Interviewer: How does a binder grip a patch of small side chains and exposed backbone, bordered by charged residues? That is the problem posed by this site on a ferredoxin from Eubacteriales.

The target sequence is MKYLLDLDMDKCISCGACAVACMDQHDTNLEHGDPALRWVTRLERQQGERVAFLGLSMACMHCNDAPCVTGCPVGCLHKDPETGMTVVNPTHCIGCHSCAMACPFGAPKFDPQGKIVKCDGCADRVRRGYLPACVRVCPTGALTLRTEEEQRRQNQAHLLRHVLKLIEDA

The starting minibinder, 63 residues long, is SLREEIENMSKKELIKHLAKRFIKQGVFKDPDKSTVEKFDRYMKYYSKETIVYHLYALMKYLN

Designer: All the structures and binding effects we discuss are computed, and none is measured. Each variant is compared with the parent, the best design so far. Mutations are always in the binder.

Interviewer: Take R41→K, in helix 3, where the arginine rests against target E31.

Designer: Predicted binding is about the same, so the parent stays. Lysine keeps the positive charge, but the variant's pose is too uncertain to read contacts from.

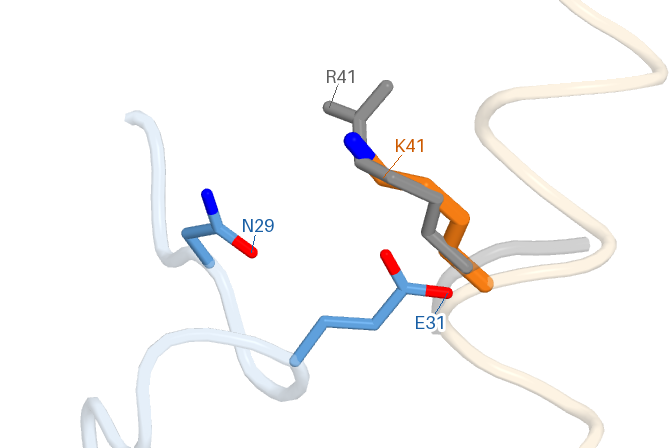
R41→K near target N29 and E31, with the old side chain gray, the new one orange and target residues blue. Dashes in these pictures mark polar contacts in a single prediction; the discussion ignores those that don't recur across predictions.

Interviewer: What about F22→Y? This helix 2 ring lies over target G16, A17 and V20.

Designer: The variant is predicted to bind far more tightly and becomes the parent. Tyrosine keeps that packing and adds a hydrogen bond to the backbone of target C15. This probably outweighs two losses: binder V27's backbone bond to target R136, and binder Y61's contact with target T140.

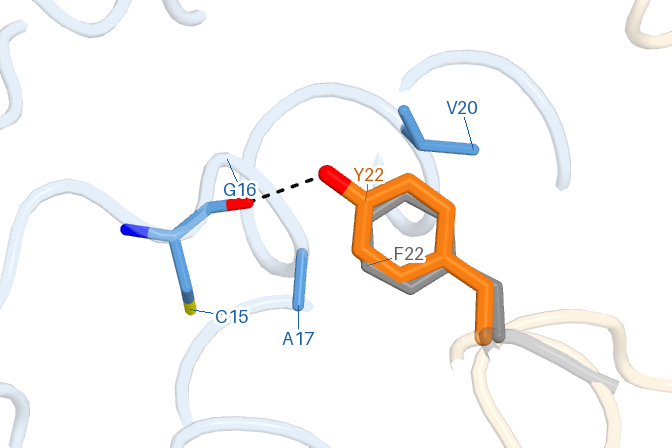
F22→Y with target C15, G16, A17 and V20.

Interviewer: V27→F changes a loop residue nestled against target A17, V20, A21 and V137. What happens?

Designer: It is expected to hurt badly, so valine stays. No reliable pose emerges, though a ring is plausibly too bulky for the space among those side chains.

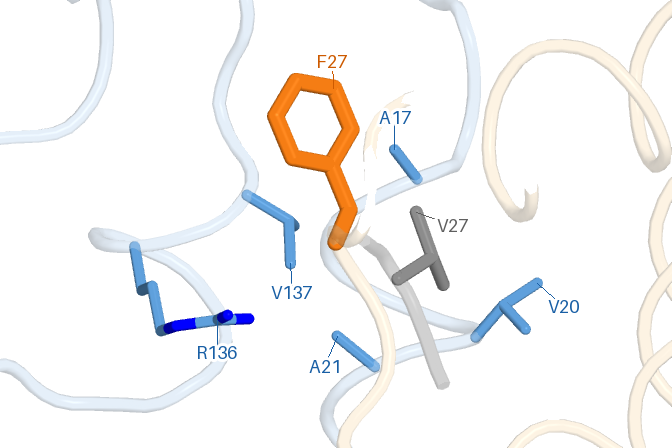
V27→F with target A17, V20, A21, R136 and V137.

Interviewer: And L58→P, where the leucine in helix 4 touches target C15?

Designer: Much weaker binding is predicted, and leucine is kept. The complex is uncertain, but proline lacks the backbone NH that a helix needs and likely distorts this one.

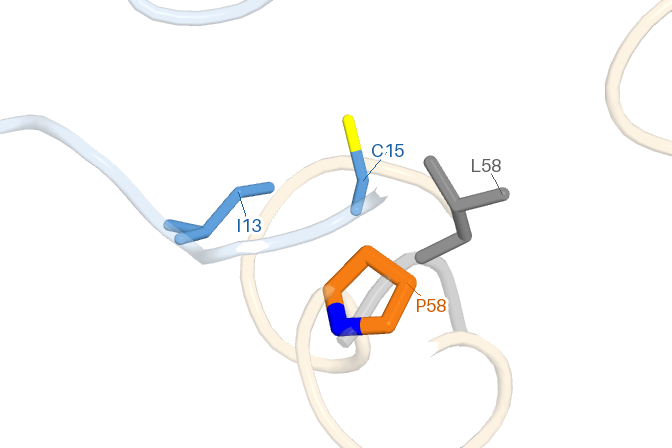
L58→P with target I13 and C15.

Interviewer: K38 in helix 3 forms a salt bridge with target D24. How does K38→V fare?

Designer: That variant is predicted to bind far more weakly and is set aside. Its contacts are unclear. Valine is short and uncharged, so losing the salt bridge is a reasonable explanation.

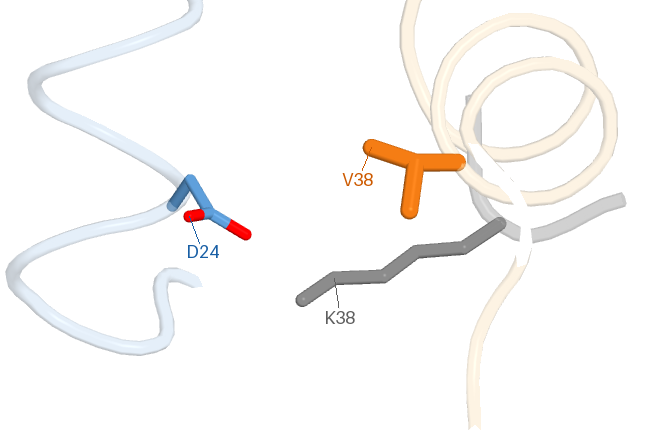
K38→V, laid onto the parent's pose, with target D24.

Interviewer: On the same helix, Y42 touches target M23 and L30 and hydrogen-bonds to the backbone of T28. What does Y42→V do?

Designer: It is expected to hurt greatly, and tyrosine remains. There is no dependable pose, but valine has neither the reach nor the hydroxyl, so presumably both packing and bonding suffer.

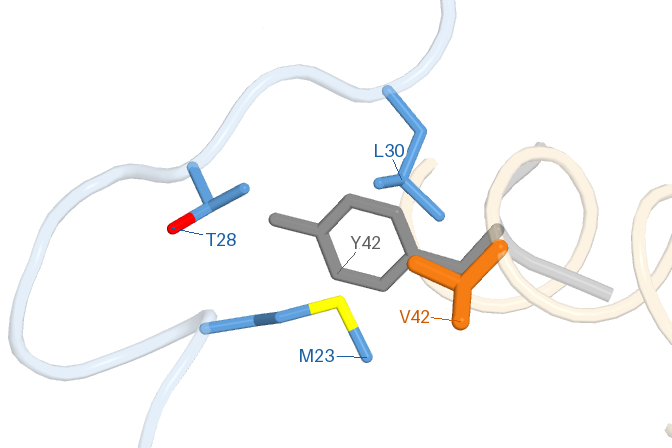
Y42→V with target M23, T28 and L30.

Interviewer: How about A57→L? The alanine in helix 4 sits against target I13 and C15.

Designer: Predicted binding falls steeply, so the parent keeps alanine. The variant cannot be placed with confidence. My inference is that the helix lies too close to the target here to accommodate leucine.

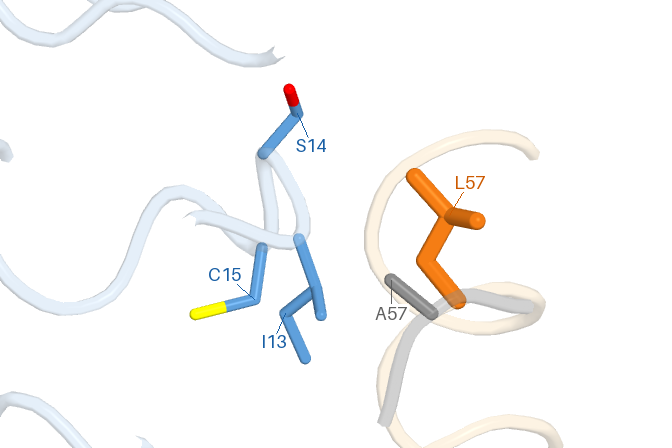
A57→L with target I13, S14 and C15.

Interviewer: Y53, also in helix 4, leans on target R42 and hydrogen-bonds to it. What comes of Y53→E?

Designer: This mutation is expected to help, and it joins Y22 in the parent. Glutamate still lies against R42 and now forms a salt bridge with it. A negative charge probably suits that arginine better than a neutral hydroxyl does.

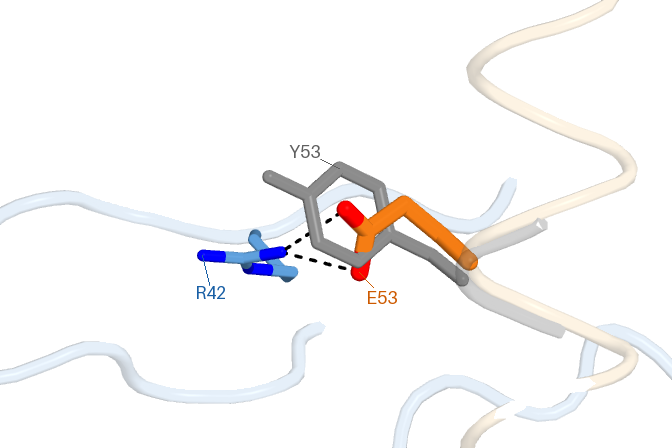
Y53→E with target R42.

Interviewer: Back at the leucine that touches target C15, what about L58→I?

Designer: Little change is predicted, and leucine stays. Isoleucine holds the C15 contact, although binder Q25 and V27 lose their links to target V137, and binder A57 no longer meets C15. Unlike proline, isoleucine presumably supplies a nonpolar surface while leaving the helix intact.

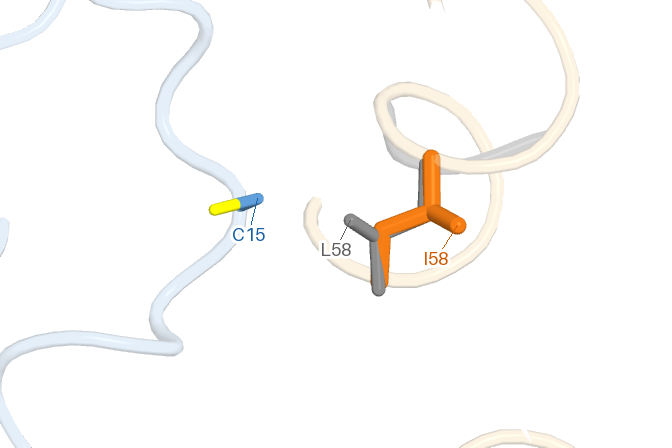
L58→I with target C15.

Interviewer: H54 in helix 4 hydrogen-bonds to the backbone of target S14 and contacts C15, G16 and V40. What follows from H54→T?

Designer: The variant is predicted to bind much more weakly, so histidine is retained. The pose is unresolved. Threonine can form hydrogen bonds, but may be too short to reach that backbone or cover the same surface.

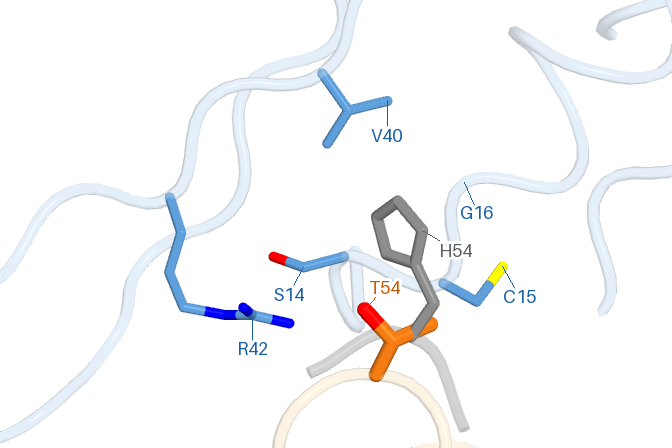
H54→T with target S14, C15, G16, V40 and R42.

Interviewer: In this parent, R41 only grazes target E31. How does R41→K do here?

Designer: It is expected to make no real difference and is not carried forward. Lysine does settle against E31, which suggests that either positive residue serves and closer contact adds little.

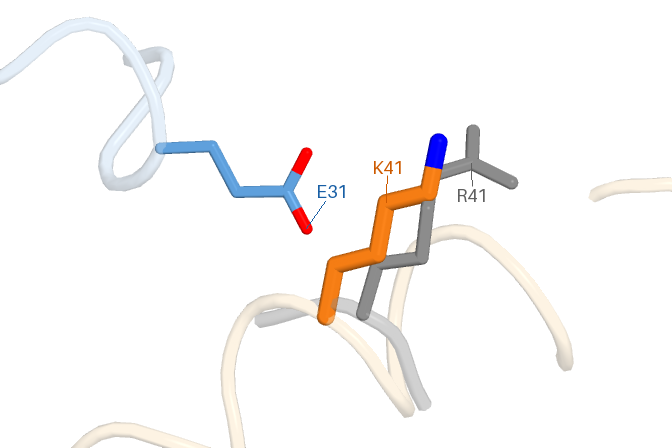
R41→K with target E31.

Interviewer: Consider F28→L, in the loop, where the ring meets target V20 and D24.

Designer: Tighter binding is predicted, and this variant becomes the parent. Leucine touches only D24. Binder Y42, A57 and L62 also lose contact with target L30, C15 and P139, respectively, so the contacts don't explain the gain.

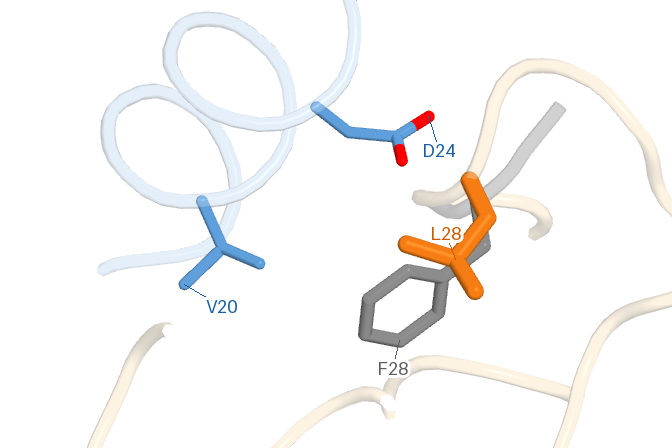
F28→L with target V20 and D24.

Interviewer: What about Y22→F? The tyrosine bonds to the backbone of target C15 and covers G16, A17 and V20.

Designer: Reverting is expected to hurt, so tyrosine stays. Phenylalanine keeps G16 and A17 but loses V20 and the hydrogen bond. The comparisons in both directions suggest that the hydroxyl helps anchor the ring.

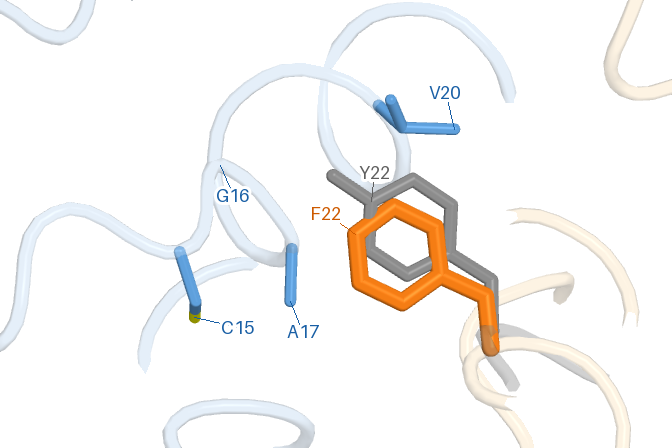
Y22→F with target C15, G16, A17 and V20.

Interviewer: And F39→L, where the helix 3 ring rests on target V20?

Designer: Predicted binding is essentially level, leaving the parent as it is. Leucine just brushes V20, and binder Y45 loses contact with target E31. Apparently neither contact needs to be close.

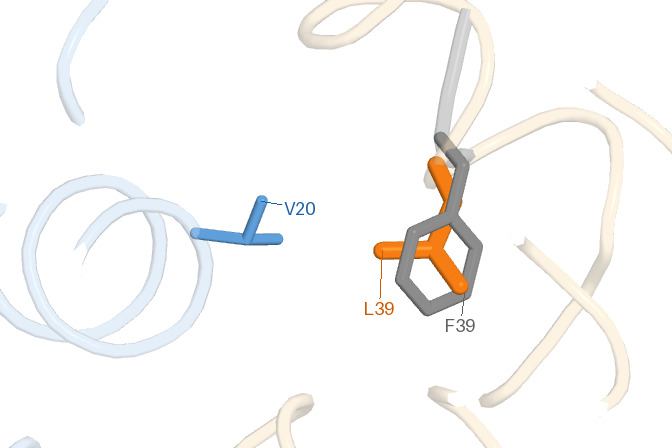
F39→L with target V20.

Interviewer: With L28 in the parent, L58 still touches target C15. What does L58→I do now?

Designer: Again the prediction is roughly a tie, and leucine remains. Isoleucine meets C15, binder L62 picks up target I13 and P139, and binder Y61 loses target T140. These shifts may offset one another.

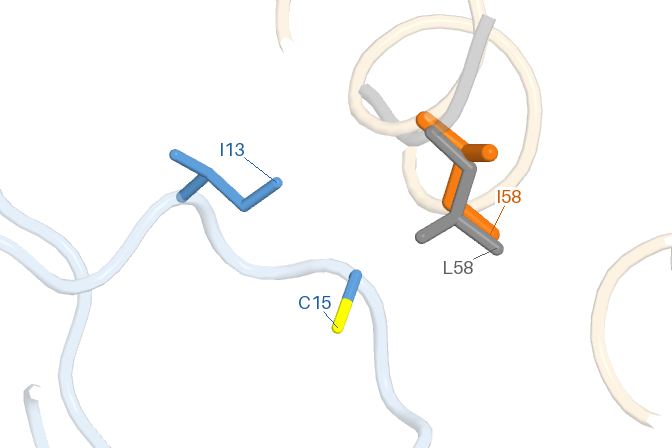
L58→I with target I13 and C15.

Interviewer: L28 in the loop lies against target D24. What is the effect of L28→H?

Designer: The variant is predicted to bind far more weakly and is dropped. Histidine still touches D24, so the contacts give no clear cause. With leucine ahead of phenylalanine and well ahead of histidine, the position may prefer a nonpolar side chain without a ring.

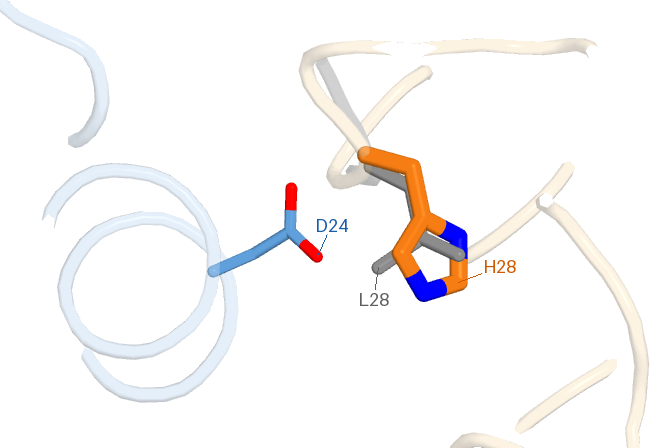
L28→H with target D24.

Interviewer: What of H54→M? The histidine still bonds to the backbone of target S14 and touches C15, G16 and V40.

Designer: That is expected to hurt severely, and histidine stays. Methionine keeps C15 and G16 but loses V40 and the hydrogen bond. Together with threonine, it suggests that this position needs both reach and a well-placed polar group.

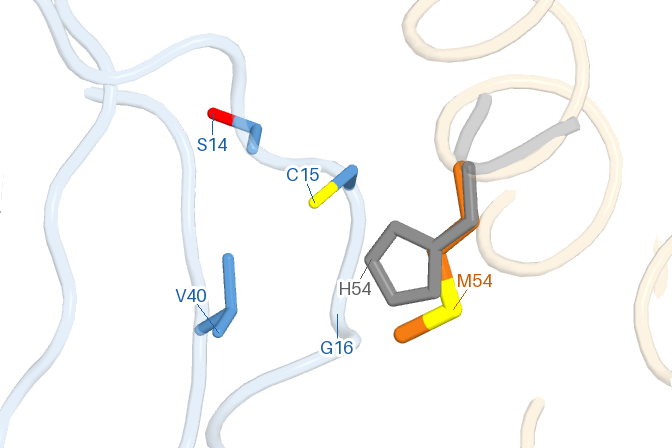
H54→M with target S14, C15, G16 and V40.

Interviewer: Which design comes out best overall?

Designer: The one carrying F22→Y/F28→L/Y53→E. It is predicted to bind far more tightly than the start, and its interface is modelled with confidence.

Its sequence is SLREEIENMSKKELIKHLAKRYIKQGVLKDPDKSTVEKFDRYMKYYSKETIVEHLYALMKYLN

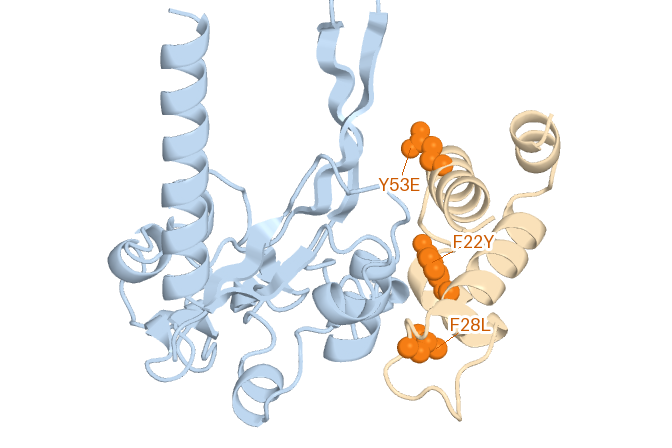
The final complex, with the target pale blue, the binder pale orange and the side chains of F22→Y/F28→L/Y53→E as orange spheres.

Interviewer: So what does this target want from a binder?

Designer: The predictions favor rings that both cover the target's S14 to G16 loop and hydrogen-bond to its backbone, as binder Y22 and H54 do. They favor compact nonpolar side chains at binder positions 27 and 57, leucine at 28, and tyrosine at 42, which in the final model lies against target V20, M23 and D24 and hydrogen-bonds to D24.

Among the charges, they favor binder K38 opposite target D24, and glutamate at binder position 53. The latter's salt bridge to target R42 is not among the final model's contacts, so that explanation is less secure. There is latitude for lysine at binder position 41, leucine at 39 and isoleucine at 58.

In the binder, the predictions argue against added bulk at 27 or 57, valine at 38 or 42, histidine at 28, proline at 58, and giving up the hydrogen bonds that 22 and 54 make to the target's backbone.